# Reshaping a nanobody against a family I36 peptidase inhibitor

The target was a family I36 peptidase inhibitor from Sphaerisporangium, or possibly one domain of it.

Target sequence: MVLSAASLAVSTGVLGMGTAHAAYSECNSSPQRLCLWDGSNGTGAKYEYGGDWSGCVNVVSTWNDRISSAYNRMSIPVTLYQHANCSGGISYFRQGISGNVGGGIGNKVTSIWFGY

Starting nanobody, numbered sequentially along its chain: QVQLVESGGGLVQAGGSLRLSCAASGFTLDDTPVWWYRQAPGKEREWVAAIDFNDDKAWYADSVKGRFTISRDNAKNTVYLQMNSLKPEDTAVYYCNVMLVDESDVPDLYWGQGTQVTVSA

Backbone model:
Amino acid sequence: MVLSAASLAVSTGVLGMGTAHAAYSECNSSPQRLCLWDGSNGTGAKYEYGGDWSGCVNVVSTWNDRISSAYNRMSIPVTLYQHANCSGGISYFRQGISGNVGGGIGNKVTSIWFGY
Amino acid sequence: QVQLVESGGGLVQAGGSLRLSCAASGFTLDDTPVWWYRQAPGKEREWVAAIDFNDDKAWYADSVKGRFTISRDNAKNTVYLQMNSLKPEDTAVYYCNVMLVDESDVPDLYWGQGTQVTVSA
């Protein structure tokens, strides 16, 4: 198998492939947080919501319509929404669940509801 | 069967007030958060307010904060949206919404039929 880090890495690492382990494992739980990635299976760039969050939060513009996977390490569930202000299609992540964004809204998430 | 029925809409002059009700049946609101949404003609449905079941904590969209108040009466299995200082921009069909999650963690969204609110200048 493949590709390591870049030029010098070629490959391998690409190879790299303990990447799946590394990606979700990079989501720390202290403090509690929601981790989001722009690639599937916890790959690619990461964005985090750490600490206490509640209610409806619109995703910052640089991350709008980019979220492809998530790991919810908070003590509350979160719901990802297709449109701003918690509207449209949904993908639900109860506490402790990681995975790809479902509900047909991968790469379409615009807001997040933090809570039950 | 799960059902939500909104009522209390109508025609009101700017600056006026209305109180909307969302009556639930087929499930209890004791452990269910409730959302209000609205949809103006030609626009997408947008979230307006929400109330938690736990401690009645409430959230509001910026456009209505300070003017709208959400509350619940679990004995009547009903949630209310008190709308004060109404503006023409508040004209829309108002919907209440719940998300129920089954044993397999699959969420289903339930909507009422909506109630029309029209605010004249």
């Amino acid at each position: 198998m493949v590709l390591s880090a870049a030029s010098l890495a070629v490959s391998t690492g690409v190879l790299g492939m303990g990447t799946a382990h590394a990606a979700y494992s990079e989501c720390n739980s202290s403090p509690q947080r929601l981790c989001l990635w722009d690639g599937s299976n916890g790959t690619g760039a990461k964005y985090e919501y750490g600490g206490d969050w509640s209610g409806c939060v619109n995703v910052v513009s640089t991350w709008n319509d980019r979220i492809s996977s998530a790991y919810n390490r908070m003590s509350i569930p979160v719901t990802l929404y297709q449109h701003a202000n918690c509207s449209g299609g949904i993908s639900y992540f109860r506490q402790g669940i990681s995975g790809n964004v479902g509900g047909g809204i991968g790469n379409k998430v615009t807001s997040i509801w933090f809570g039950y | 069967q799960v059902q939500l029925v909104e009522s209390g809409g109508g025609l009101v002059q700017a600056g006026g007030s209305l109180r909307l009700s969302c009556a639930a049946s087929g499930f209890t609101l004791d452990d269910t958060p409730v959302w209000w949404y609205r949809q103006a003609p030609g626009k997408e449905r947008e979230w307006v307010a929400a109330i938690d079941f736990n401690d009645d904590k409430a959230w509001y969209a910026d456009s209505v904060k300070g003017r709208f108040t959400i509350s619940r009466d679990n004995a009547k299995n009903t949630v209310y949206l008190q709308m004060n200082s109404l503006k023409p921009e508040d004209t829309a069909v108002y919907y209440c919404n719940v998300m129920l999650v089954d044993e397999s963690d699959v969420p289903d969204l339930y909507w009422g039929q909506g109630t029309q609110v029209t605010v004249s200048a």

All structures and binding outcomes below were computed, and none was measured.

## 1. Position 99

Swapping in leucine in place of Met99, in the nanobody's CDR3, left it a far weaker predicted binder than the starting design. Methionine had rested against the target's Tyr92, whereas the mutant could not be placed reliably on the target. Both residues are hydrophobic, so shape may be the issue: methionine's slender, flexible chain can fit where a branched one cannot.

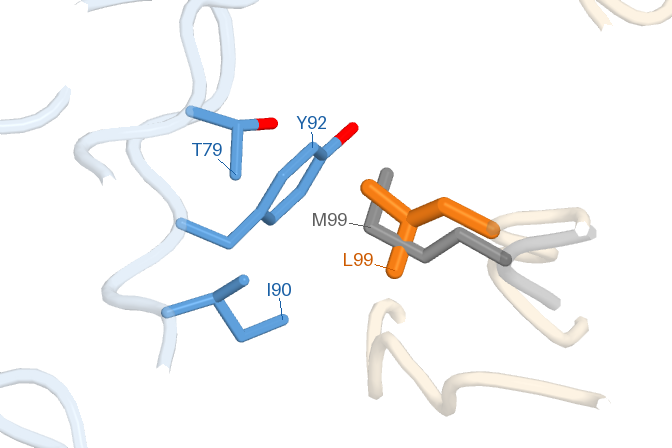
Leucine (orange) in place of Met99 (gray), with the target's Thr79, Ile90 and Tyr92 in blue. Here and below, any dashes link polar atoms that lie close in one sampled model; the text counts only contacts that most of the models share.

## 2. Position 50

In the mutant with valine in place of Ala50, in CDR2, predicted recognition of the target was much poorer. Alanine's methyl group had touched the target's Trp113, and with valine no convincing complex emerged. There was probably too little room beside that ring for a larger side chain.

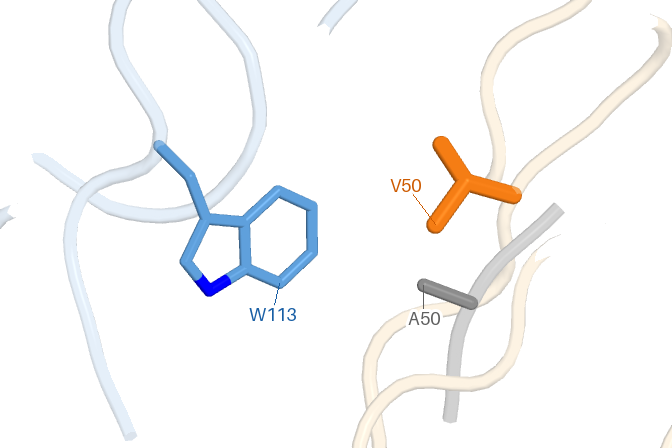
Valine in place of Ala50, beside the target's Trp113.

## 3. Position 105

The sequence containing leucine in place of Asp105, in CDR3, was predicted to bind far more loosely. Aspartate had lain against the target's Arg94 and formed a salt bridge with it. The mutant's binding mode was uncertain, but leucine cannot pair with a positive charge, which plausibly accounts for the loss.

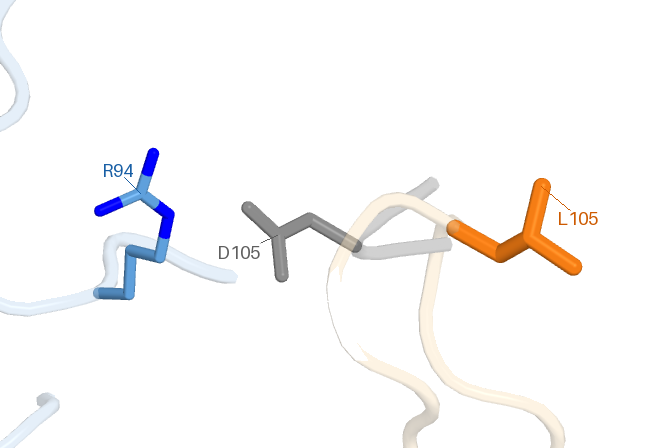
Leucine in place of Asp105, overlaid on the earlier design's pose, with the target's Arg94.

## 4. Position 107

Introducing alanine in place of Pro107, in CDR3, gave an improvement in predicted binding. Proline had touched the target's Ile90 and Tyr92. Alanine kept only the Tyr92 contact, while the nanobody's Met99 now reached Ile90. Removing the rigid ring may have let the loop settle better on this hydrophobic patch. This mutant became the current lead.

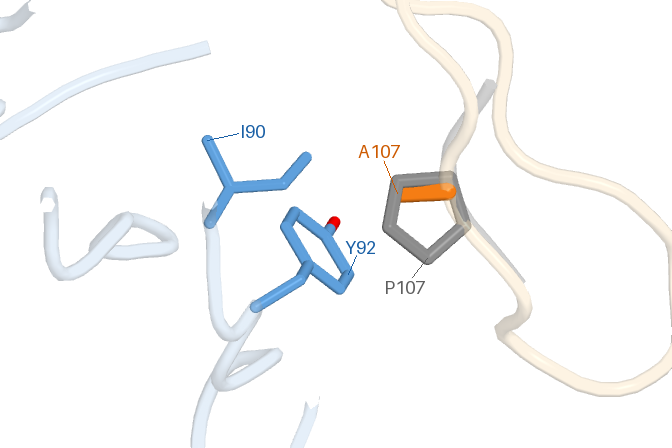
Alanine in place of Pro107, with the target's Ile90 and Tyr92.

## 5. Position 35

The mutant with phenylalanine in place of Trp35, in CDR1, was computed to bind less tightly than the current lead. Tryptophan had spanned the target's Trp113 and Tyr116, but phenylalanine met only Trp113. The smaller ring presumably filled this part of the interface less completely.

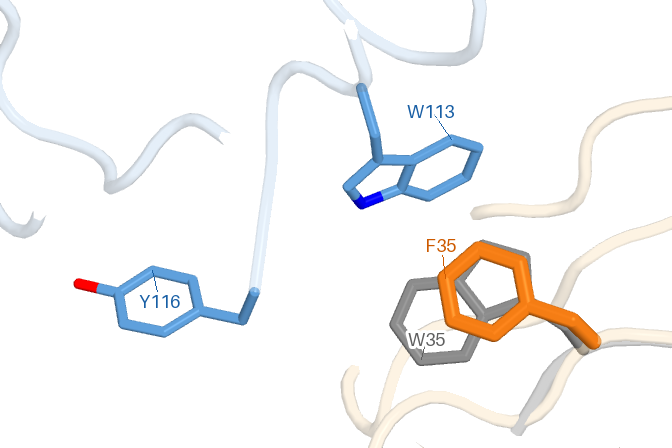
Phenylalanine in place of Trp35, with the target's Trp113 and Tyr116.

## 6. Position 109

Methionine in place of Leu109, in CDR3, rendered the nanobody far less potent in predicted binding than the current lead. Leucine had nestled against the target's Ile90, and the mutant yielded no dependable arrangement to compare. Leucine's compact, branched shape may matter here, since staying hydrophobic was not enough.

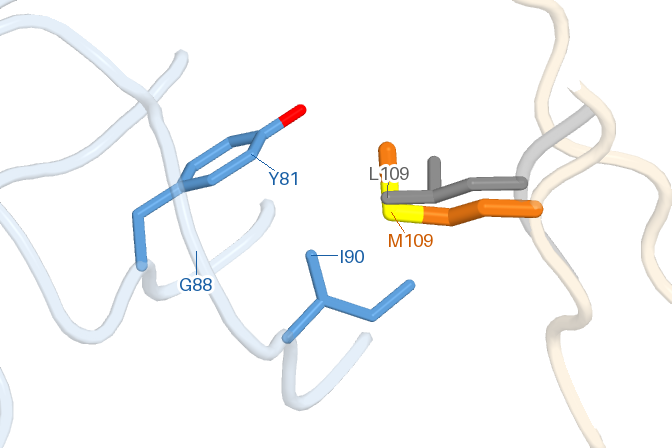
Methionine in place of Leu109, with the target's Tyr81, Gly88 and Ile90.

## 7. Position 101

Swapping in isoleucine in place of Val101, in CDR3, left predicted binding about as good as before. Both side chains leaned on the target's Tyr92, so the extra carbon seemed to be tolerated without adding anything useful. The current lead kept its valine.

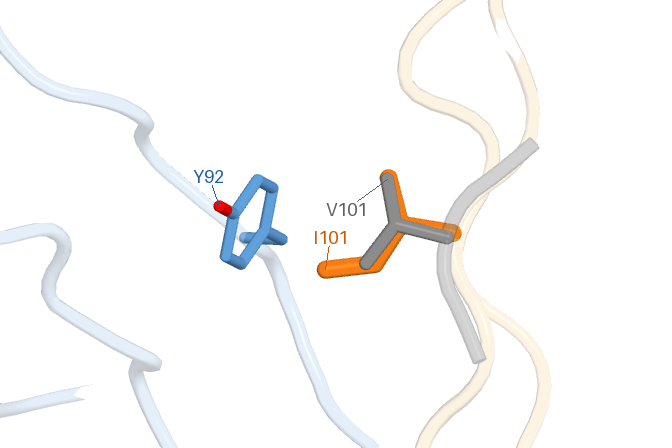
Isoleucine in place of Val101, beside the target's Tyr92.

## 8. Position 105

With glutamate in place of Asp105, the nanobody's modelled recognition of the target was poorer. Glutamate preserved both the close contact and the salt bridge with the target's Arg94, so the contacts do not explain the decline. Taken with the leucine mutant, this suggests that aspartate's short reach mattered as well as its charge.

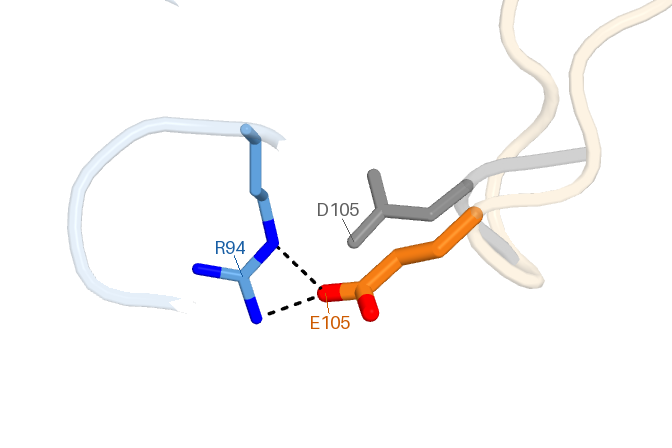
Glutamate in place of Asp105, beside the target's Arg94.

## 9. Positions 35, 53 and 109

The nanobody containing isoleucine in place of Trp35, valine in place of Phe53 and glutamate in place of Leu109 was predicted to bind far more loosely. In the current lead, Trp35 met the target's Trp113 and Tyr116, Phe53 in CDR2 also met Tyr116, and Leu109 met Ile90. The mutant found no credible fit. Losing two aromatic rings and putting a charge beside a hydrophobic residue could each have hurt, but their effects cannot be separated.

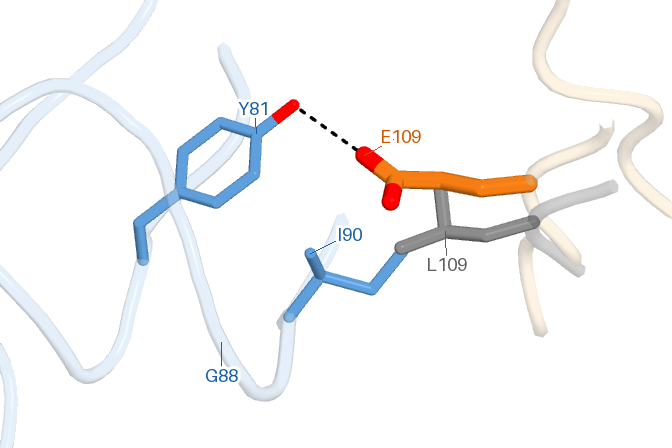
Glutamate in place of Leu109, with the target's Tyr81, Gly88 and Ile90.

## 10. Position 53

Introducing histidine in place of Phe53, in CDR2, brought no real shift in predicted binding. Histidine lay against the target's Tyr116 as phenylalanine had, suggesting that a smaller, more polar ring could do the same job. The swap was not carried forward.

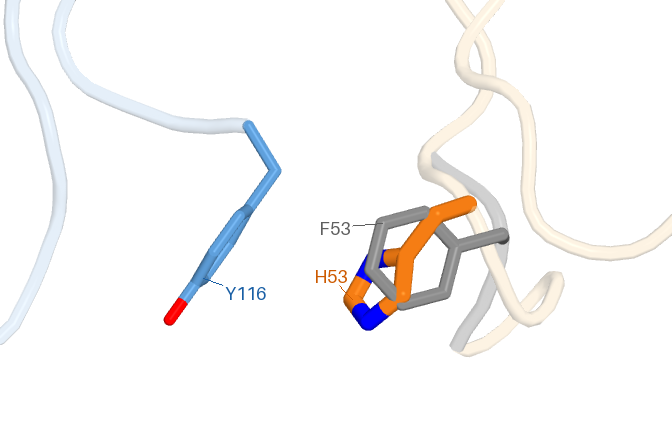
Histidine in place of Phe53, beside the target's Tyr116.

## 11. Position 33

The mutant with threonine in place of Pro33, in CDR1, was computed to bind more tightly than the current lead. Proline had simply touched the target's Tyr116, whereas threonine hydrogen-bonded to that residue's backbone. Elsewhere, the nanobody's Trp35 lost contact with Tyr116, and its Trp47 lost a backbone hydrogen bond to the target's Asn85. The new bond apparently outweighed those losses, and Thr33 joined Ala107 in the current lead.

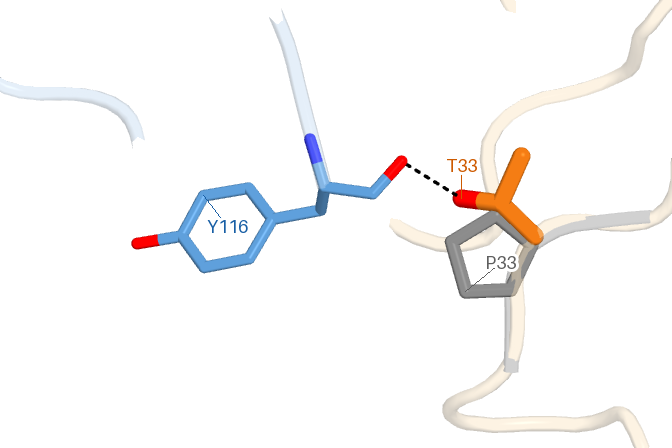
Threonine in place of Pro33, beside the target's Tyr116.

## 12. Positions 53, 58 and 106

Tyrosine in place of Phe53, threonine in place of Ala58 and tyrosine in place of Val106 together made the nanobody a more potent predicted binder. Tyr53 maintained the ring contact with the target's Tyr116, while positions 58 in CDR2 and 106 in CDR3 had no lasting target contact before or after.

The nanobody's Asn54 also came to touch Tyr116, although its Tyr37 and Trp59 stopped pressing against the target's Cys86 and Ser54, respectively. These shifts do not clearly explain the gain, and no single swap can take the credit. All three passed into the current lead.

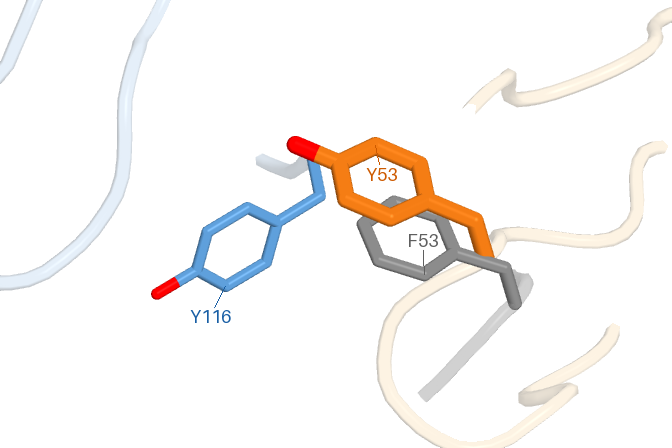
Tyrosine in place of Phe53, beside the target's Tyr116.

## 13. Position 35

Swapping in phenylalanine in place of Trp35, now on the updated lead, left the nanobody a weaker predicted binder. Either ring touched the target's Trp113. The nanobody's Tyr37 and Trp59 regained their close fit with the target's Cys86 and Ser54, while its Trp47 lost touch with the target's Asn85. Trp35 no longer reached Tyr116 in this lead, so poorer filling of the space by Trp113 is the likelier explanation for both phenylalanine results.

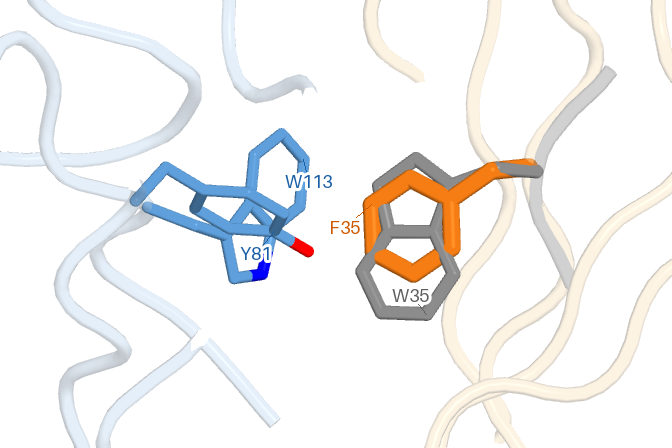
Phenylalanine in place of Trp35, with the target's Tyr81 and Trp113.

## 14. Position 34

In the mutant with methionine in place of Val34, in CDR1, predicted recognition was poorer. Neither residue consistently touched the target. The nanobody's Lys57 lost a hydrogen bond to the target's Ser54, while its Tyr37 and Trp59 recovered the same contacts as in the previous mutant. The longer side chain may have acted indirectly, by shifting neighboring parts of the nanobody.

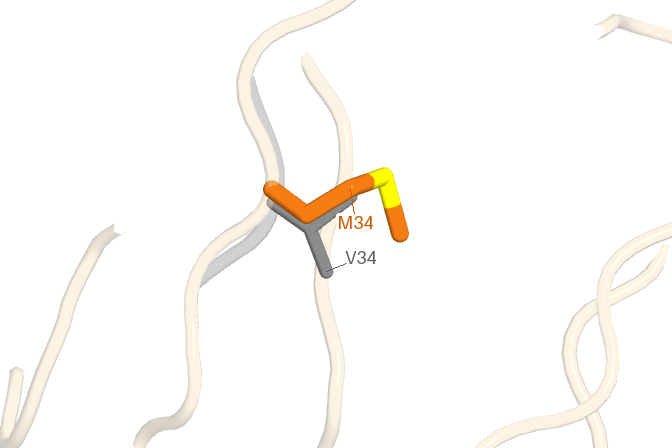
Methionine in place of Val34, with no target residue near enough to be drawn.

## 15. Positions 32, 57 and 109

The nanobody containing tyrosine in place of Thr32, phenylalanine in place of Lys57 and glutamine in place of Leu109 was predicted to bind more loosely. Position 32, in CDR1, made no persistent target contact either way, and Phe57 gave up lysine's hydrogen bond to the target's Ser54. Gln109 stayed against the target's Ile90 and added a hydrogen bond to the backbone of Gly88.

Elsewhere in the nanobody, the backbone of Arg45 hydrogen-bonded to the target's Ser87, Trp59 settled against Ser54, and Trp47 parted from the target's Asn85. New hydrogen bonds thus did not guarantee a gain, though this mutant alone could not show which swap was costly.

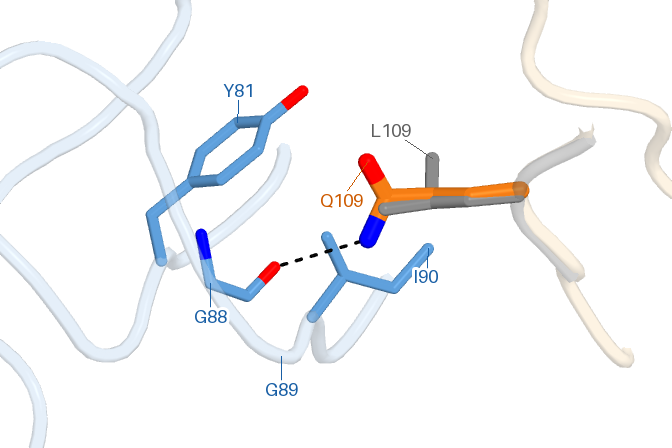
Glutamine in place of Leu109, with the target's Tyr81, Gly88, Gly89 and Ile90.

## 16. Position 57

Introducing only phenylalanine in place of Lys57, in CDR2, gave a decline in predicted binding. The hydrogen bond to the target's Ser54 disappeared, and the nanobody's Trp47 and Asn54 drew away from the target's Asn85 and Tyr116. Renewed contacts from its Tyr37 and Trp59 to the target's Cys86 and Ser54 did not compensate. Lysine's amino group probably suits this serine better than a nonpolar ring does, and its loss may also have contributed to the preceding result.

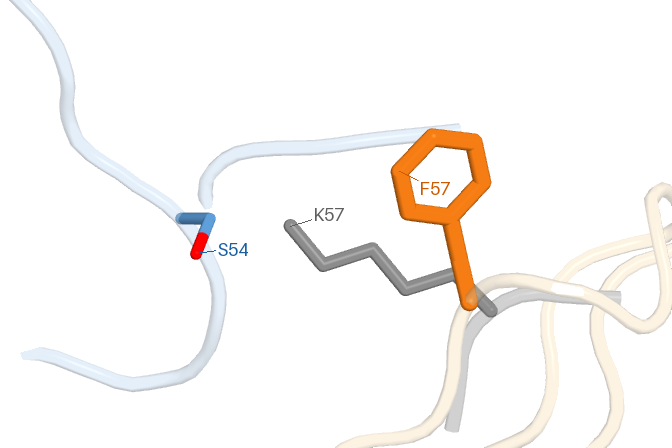
Phenylalanine in place of Lys57, beside the target's Ser54.

## The final design

The best design was mutant 12, which carried Thr33, Tyr53, Thr58, Tyr106 and Ala107. It was predicted to bind far better than the starting nanobody, with moderate confidence in the modelled interface.

Final sequence: QVQLVESGGGLVQAGGSLRLSCAASGFTLDDTTVWWYRQAPGKEREWVAAIDYNDDKTWYADSVKGRFTISRDNAKNTVYLQMNSLKPEDTAVYYCNVMLVDESDYADLYWGQGTQVTVSA

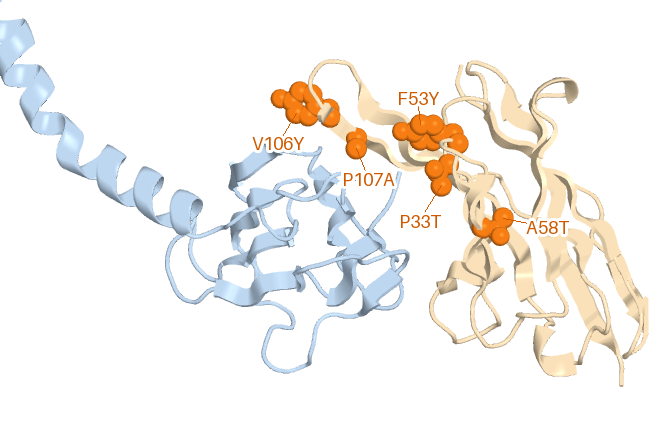
The whole final complex, with the target pale blue, the nanobody pale orange and the side chains that differ from the start as orange spheres.

## What this target wants from a binder

Along the target's strand residues Ile90 and Tyr92, the predictions favored hydrophobic CDR3 side chains of particular shapes: methionine at 99, valine or isoleucine at 101, alanine at 107 and leucine at 109. Opposite the target's loop residue Arg94, they favored the short, acidic aspartate at 105.

Around the target's Trp113, the preferred nanobody residues were a broad tryptophan at 35 and a small alanine at 50. The target's Tyr116 was best served by a hydrogen-bonding threonine at 33 and a ring at 53, and its Ser54 by lysine at 57. The nanobody's Tyr37, Trp47, Asn54 and Trp59 also formed part of the interface but were never varied.

The predictions argued against added bulk at nanobody positions 34 and 50, a smaller ring at 35, and nonpolar replacements at 57 and 105. They also argued against treating similar residues as interchangeable: glutamate was a poorer choice than aspartate at 105, and exchanging leucine and methionine at either 99 or 109 carried a large predicted cost.